The target was the small subunit of an NAD(P)H-binding nitrite reductase from Actinomycetes, and the binder was a 126-residue nanobody.

Target sequence: MTTSTPPIPTTPTQAGPDIEPAWTAVCRYEELAPERGVAALVGGTQVALFRAYDGRLYAIGNQDPFTGAWVLSRGIVGTRGPRPTVASPLHKQVFDLGTGECLDEEGVAVPVYEIRERAGTVEVKVA

Starting nanobody: QVQLVESGGGLVQAGDSLRLSCAASGRTFSNVAMGWFRQALGKEREFVAVIIWVNGKTYYTDSVKGRFTISRDNAKNTVYLQMNSLKPEDTAVYYCARSLIGYVKRIARGGLIDYWGQGTQVTVSS

In silico complex, binder last:
């Protein structure tokens, strides 16, 4: 039995190059206080940036998915076991900074972005 | 500038299987959740399935549990919907959807979707 599917558009778009996100400079590394977050606007995306006590950097979306408020950068940085975390300032839900998963409710996550330090400059890659 | 391109729809008989694909193109670096909705003629668009990108966990509307499987290919930014044991009630336009925030309960109610595909028709005849 042959089933007829609607025609798939046969555009020749597959020959184009992959689009790679660019790194965006956002601040100096020394401007990040350990254990505190800052908000940055990166290419139209509001990102929460964190410097952990050991100097590692994390970047997540700034919007709290429970309330819709753009506040995660103001959350309380901590740990849950080996996981670096931030607790939302509004409802205290805790997010894993490395994965973006909410540790307190299944099925909730925030975006995680690549972040690095280069020659004292913090850079973030969103899209 | 993000495009979601669905494929794999068609006309099949009840009991058959069909596999839908949805590829994200453009600058689609930060997926958090992708999923499928469907809209039957004369009905409102309804949630079918969603996958949370970071951990691969999947969630389904009750009427498709055990018959449909959502999966992903992280390297291709592609999500799939394997539809087994199809019923005439599954006839609908199937839409791929993407959310930049993962919150399954809100996504299931049609919220938090940032991008929609154009849809692919699935028709299941008895």
């Amino acid at each position: 039995m042959t089933t007829s599917t609607p025609p798939i558009p046969t555009t020749p778009t597959q020959a184009g190059p992959d689009i790679e996100p660019a790194w965006t400079a956002v601040c100096r590394y020394e401007e990040l206080a350990p254990e505190r977050g800052v908000a940055a606007l990166v290419g139209g995306t509001q990102v929460a940036l964190f410097r952990a006590y050991d100097g590692r950097l994390y970047a997540i979306g700034n919007q709290d998915p429970f309330t819709g408020a753009w506040v995660l950068s103001r959350g309380i940085v901590g740990t849950r076991g080996p996981r670096p975390t931030v607790a939302s300032p509004l409802h205290k839900q805790v997010f894993d900074l490395g994965t973006g998963e909410c540790l307190d409710e299944e099925g909730v996550a925030v975006p995680v972005y690549e972040i690095r330090e280069r020659a004292g400059t913090v850079e973030v890659k969103v899209a | 500038q993000v495009q979601l391109v669905e494929s794999g729809g068609g006309l099949v008989q009840a009991g058959d299987s069909l596999r839908l694909s949805c590829a994200a193109s453009g600058r689609t670096f930060s997926n958090v959740a992708m999923g499928w909705f469907r809209q039957a003629l004369g009905k409102e668009r309804e949630f079918v399935a969603v996958i949370i990108w970071v951990n691969g966990k999947t969630y389904y509307t009750d009427s498709v549990k055990g018959r449909f499987t959502i999966s992903r290919d992280n390297a291709k930014n592609t999500v799939y919907l394997q539809m087994n044991s199809l019923k005439p009630e599954d006839t609908a336009v199937y839409y791929c959807a993407r959310s930049l925030i993962g919150y399954v309960k809100r996504i299931a109610r049609g919220g938090l979707i940032d991008y929609w595909g154009q849809g692919t028709q699935v028709t299941v005849s008895s």

The site lay mainly in loops, around target Q63–G68 and T99–Y113. The nanobody's CDR3 paired backbone to backbone with target G107 and A109, CDR2 met the acidic E101 and E106, and CDR1 reached toward the target's C terminus. Numbering is sequential along each chain and follows no antibody scheme. All structures and changes in binding were computed, and none was checked by experiment. Each round was compared with its parent, the best design up to that point.

## Round 1

Swapping I to N at position 52 ranked far worse. This CDR2 isoleucine had only grazed target G107 and A109, yet the variant could not be placed reliably. A polar amide may be ill suited to this sheltered spot beside small, nonpolar residues.

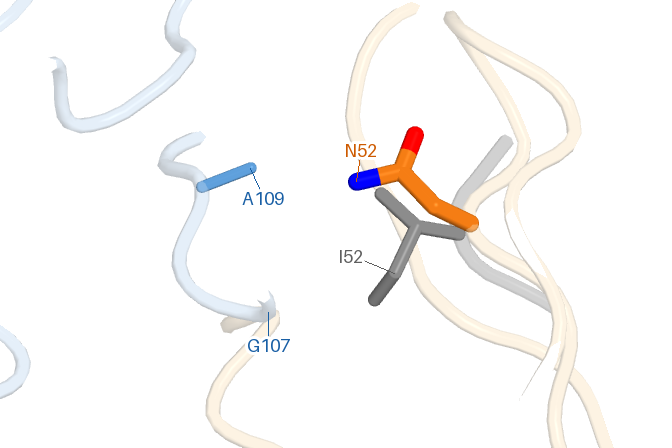
I to N at position 52 near target G107 and A109, overlaid on the parent's pose, with the old side chain gray, the new one orange and the target blue. Dashes in these pictures mark polar contacts in a single prediction; the text counts only contacts that most of the models share.

## Round 2

Together, I to V at position 52, K to Y at 57 and G to R at 102 ranked far worse, leaving no dependable pose. Binder K57 had lightly touched target E106, while G102 had made a backbone hydrogen bond to target A109. Arginine may have crowded that close pairing, although the swaps were not separated.

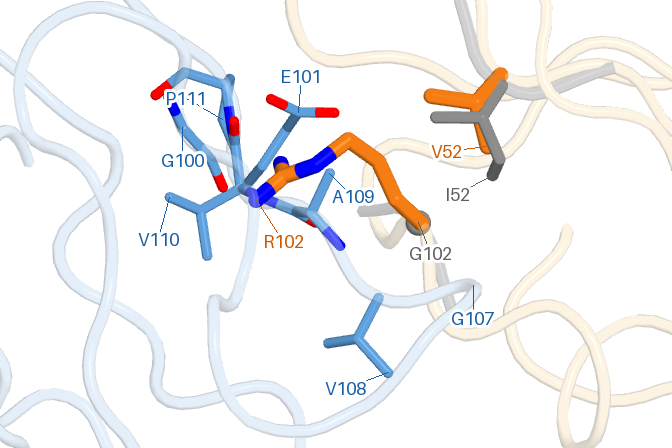
G to R at position 102 and I to V at 52, overlaid on the parent's pose near target G107–P111.

## Round 3

A variant with G to R at position 26, N to T at 55 and Y to D at 59 ranked far worse, and its placement was uncertain. Binder N55 had hydrogen-bonded to target E101, and Y59 to E106 and the G107 backbone, whereas G26 had no lasting contact. Aspartate removed the ring and brought negative charge toward a glutamate, a plausible liability.

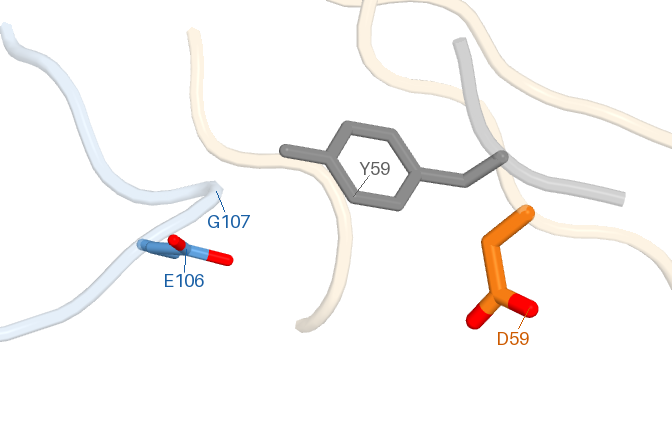
Y to D at position 59, with target E106 and G107.

## Round 4

The CDR3 swaps L to N at position 100, R to G at 106 and L to G at 112 ranked worse. Binder R106 had hydrogen-bonded to the backbone of target P65, and its loss probably mattered, since the other two positions made little or no contact. The pose moved, pulling binder F29 from target A127 and binder V32 from target A109 and V110.

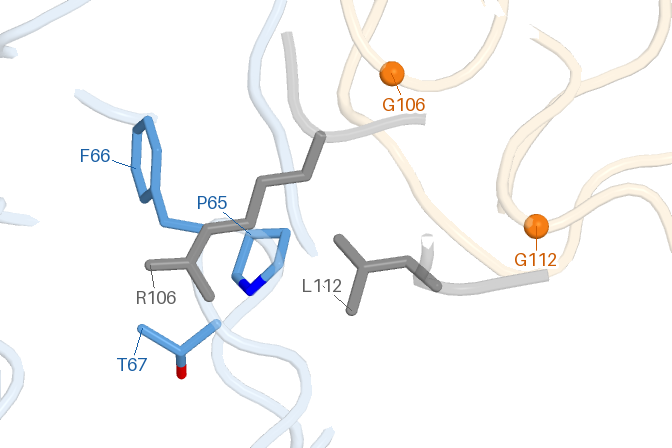
R to G at position 106 and L to G at 112, with target P65, F66 and T67.

## Round 5

With N to F at position 31, the design ranked better and became the parent. The pose shifted, but neither residue at this CDR1 position touched the target consistently, so the contacts did not explain the gain.

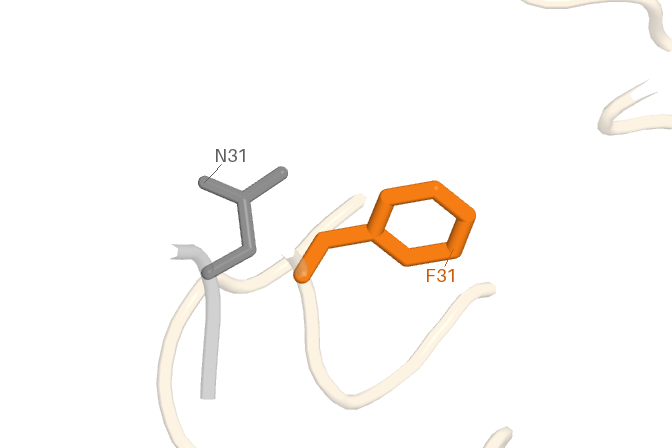
N to F at position 31, with no target residue near enough to draw.

## Round 6

Combining R to I at position 27, G to L at 102 and Y to E at 103 ranked far worse, and no trustworthy complex emerged. Binder R27 had rested on target I19, and Y103 on P65, F66 and V108. A charge in that nonpolar patch, or bulk at the backbone pairing made by binder G102, could have been responsible.

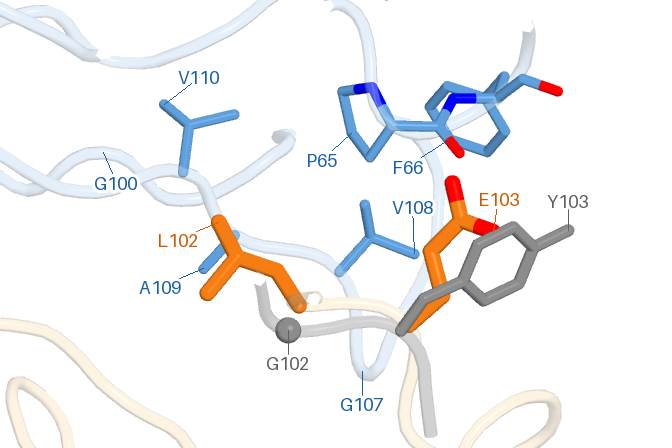
Y to E at position 103 and G to L at 102, overlaid on the parent's pose near target P65, F66 and G107–V110.

## Round 7

Swapping N to S at position 55, R to T at 106 and Y to F at 115 ranked far worse. Serine preserved the hydrogen bond to target E101, and binder position 115 stayed off the interface. The pose changed and the bond from binder R106 to the target F66 backbone disappeared, suggesting that threonine was too short.

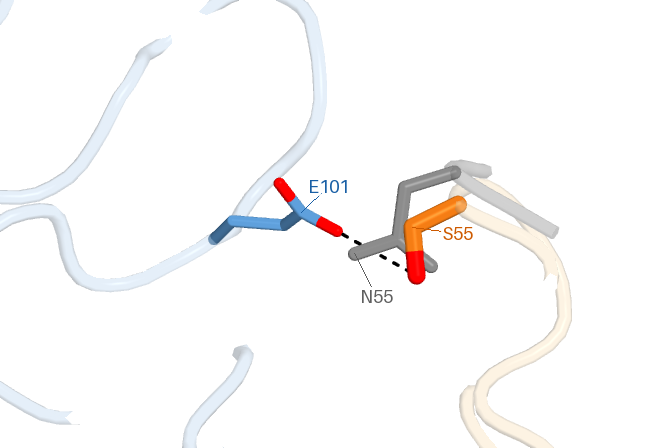
N to S at position 55, with target E101.

## Round 8

The set of S to N at position 30, L to N at 100 and Y to N at 103 ranked better and was carried forward. Binder N30 stayed against target Y113 and added a hydrogen bond to the V112 backbone. Binder N103 gave up tyrosine's packing on target P65 and F66, but kept V108 and bonded to the P65 backbone. Binder position 100 still only brushed target P111.

In the adjusted pose, binder G26 bonded to target D18 and I19, and F29 met target P21. The new hydrogen bonds may have helped, though no swap could be credited alone.

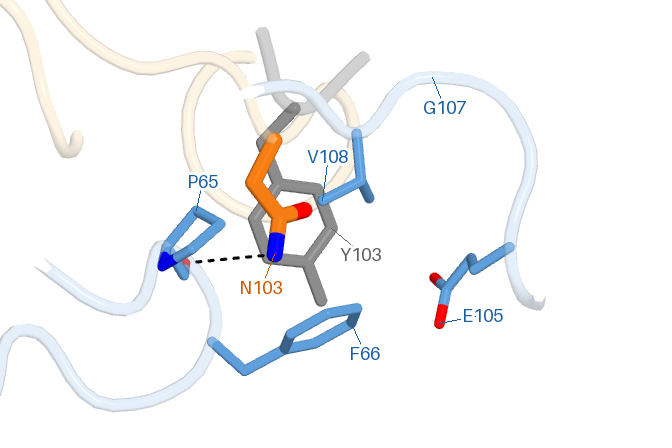
Y to N at position 103, with target P65, F66 and V108.

## Round 9

On its own, N to S at position 103 ranked far worse. Serine lost the bond to the target P65 backbone and only skimmed P65, G107 and V108, while binder G26 released target I19 as the pose moved. Asparagine's longer amide apparently spanned a gap that a hydroxyl could not.

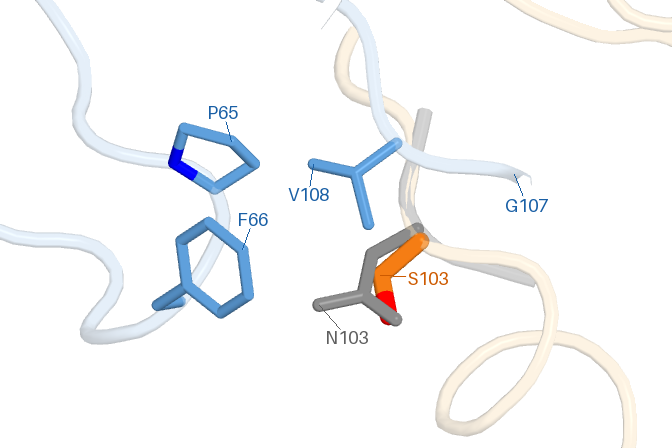
N to S at position 103, with target P65, F66, G107 and V108.

## Round 10

With T to R at position 28, G to Y at 102 and N to Y at 103, the design ranked far worse and lacked a credible pose. Binder T28 had been marginal, near target D18. Tyrosine at 103 had been accommodated in earlier parents, so the ring at 102 was a reasonable suspect, along with removal of the amide that bonded to target P65.

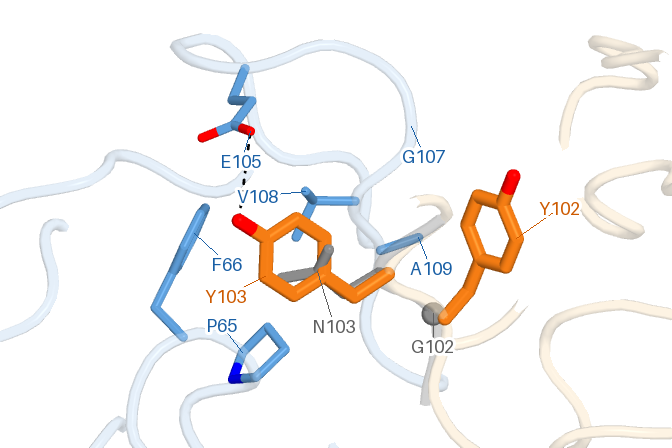
N to Y at position 103 and G to Y at 102, with target P65, F66 and G107–A109.

## Round 11

The swaps F to S at position 29, N to G at 55 and N to E at 100 ranked worse. Binder F29 had packed against target P21, V126 and A127, whereas serine only grazed A127. Glycine forfeited the hydrogen bond to target E101, and binder G26 lost its bonds to D18 and I19. Binder position 100 remained peripheral. Which loss mattered was unresolved.

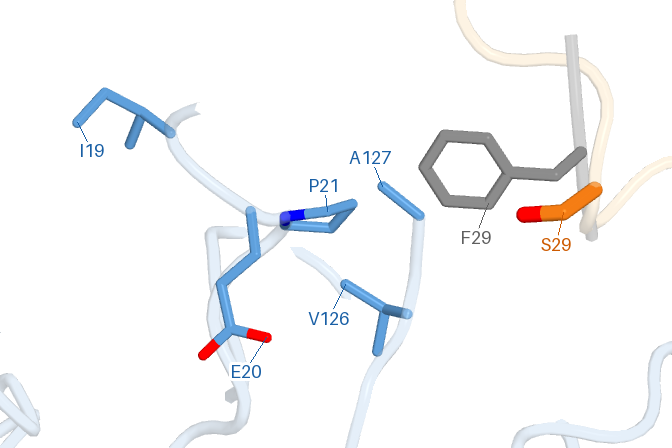
F to S at position 29, with target P21, V126 and A127.

## Round 12

Introducing G to Y at position 102, K to R at 105 and R to K at 106 ranked far worse. Tyrosine kept the backbone bond to target A109 and added packing on G107 and V108. Binder R105 retained the salt bridge to target E105, but K106 bonded only to the F66 backbone, losing P65.

The nanobody shifted, gaining a salt bridge from K57 to target E101 but losing contacts to target I19 and V112, as well as V54's packing on E101. Bulk at 102 may have displaced it.

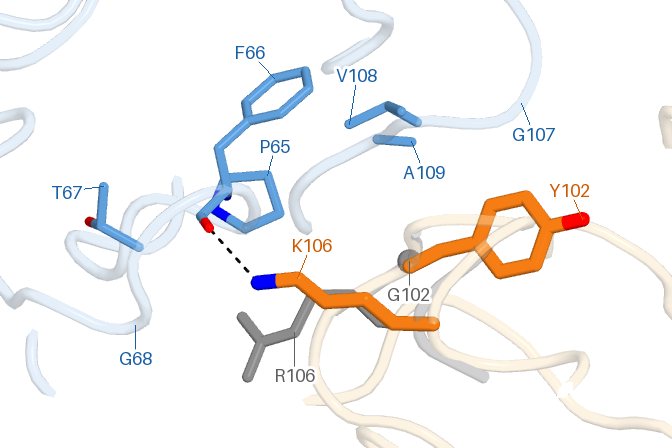
G to Y at position 102 and R to K at 106, with target P65–G68 and G107–A109.

## Round 13

A design with I to L at position 52, N to G at 55 and I to V at 101 ranked worse. Leucine preserved packing on target G107, but glycine lost E101, and valine kept target Q63 and P65 while losing P111. The pose also drew CDR1 away from target I19 and P21. The two shortened side chains seemed the likelier causes.

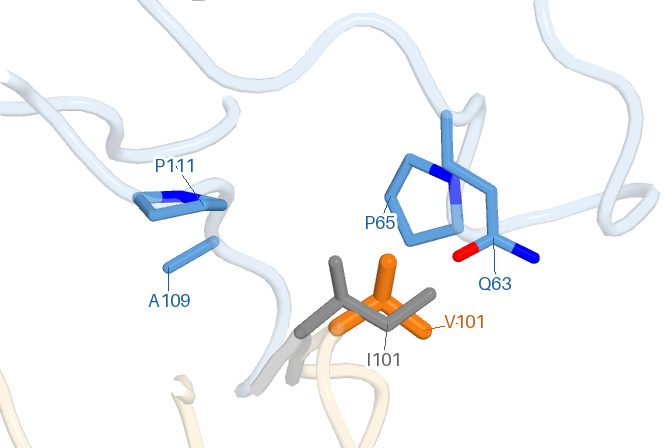
I to V at position 101, with target Q63, P65 and P111.

## Round 14

Swapping V to Q at position 104 left the ranking about the same, and the parent was retained. Both residues packed on target G107 and paired with its backbone, which suggested that the main chain did most of the work. Elsewhere, binder K57 met target E106, while CDR1 lost contacts to D18, I19 and A127.

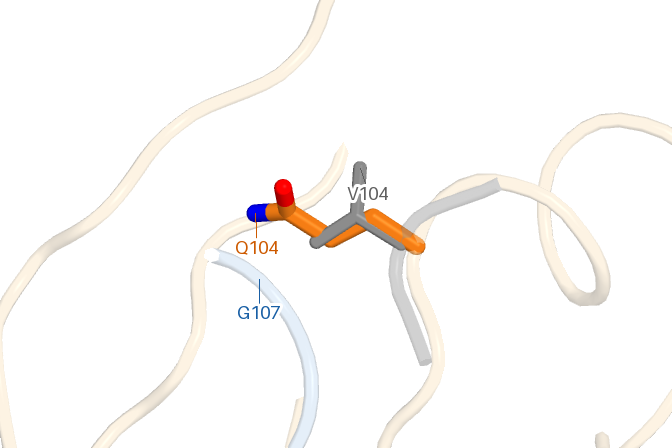
V to Q at position 104, with target G107.

## Round 15

The combination of F to S at position 29, I to L at 52 and L to G at 112 ranked better and was kept. Serine held target A127 but not P21 or V126, leucine still packed on G107, and glycine dropped a faint contact with P65. In the new pose, binder N30 traded the target V112 backbone for a hydrogen bond to T45, binder V54 settled on V112, and G26 left target D18 and I19.

Each swap had appeared in a variant that ranked worse, so the gain probably depended on the combination or on leaving binder N55 and R106 intact.

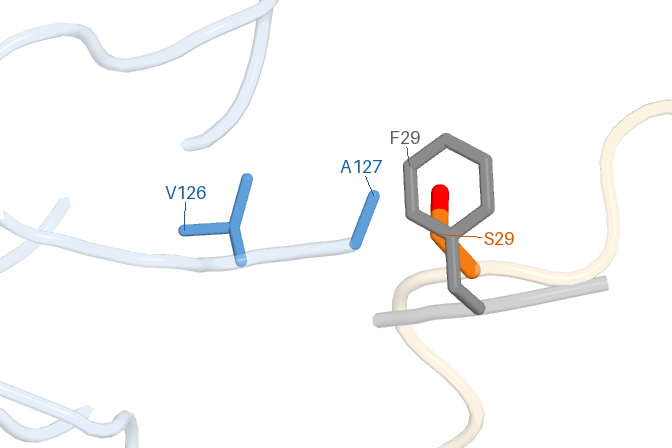
F to S at position 29 near target V126 and A127, with the parent overlaid on the variant's pose.

## What the predictions favored

The best design combined the swaps from rounds 5, 8 and 15. It ranked far better than the start, with a confidently predicted interface.

Final nanobody: QVQLVESGGGLVQAGDSLRLSCAASGRTSNFVAMGWFRQALGKEREFVAVILWVNGKTYYTDSVKGRFTISRDNAKNTVYLQMNSLKPEDTAVYYCARSNIGNVKRIARGGGIDYWGQGTQVTVSS

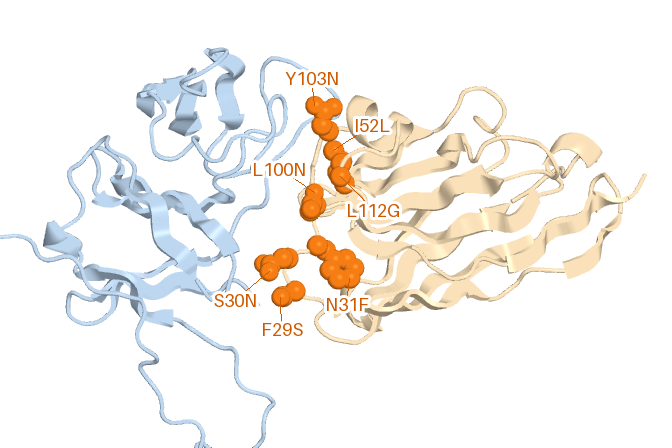
The final complex, with the target pale blue, the binder pale orange and side chains differing from the start as orange spheres.

The predictions favored backbone pairing of binder positions 102 and 104 with target A109 and G107, with glycine at 102 and either valine or glutamine at 104. Binder N103 and R106 supplied hydrogen-bond donors long enough to reach the target P65 backbone. The target's glutamates suited donors and positive charges: binder N55 at E101, Y59 at E106, K57 at both, and K105 at E105. Binder position 52 suited isoleucine or leucine against target G107. CDR1 contacts were more changeable, ending with N30 bonded to target T45.

The models argued against asparagine at binder position 52 and serine at 103, each tested alone. Evidence from combined swaps also disfavored bulk at 102, replacing R106, glycine at 55, and acidic side chains at 59 or 103.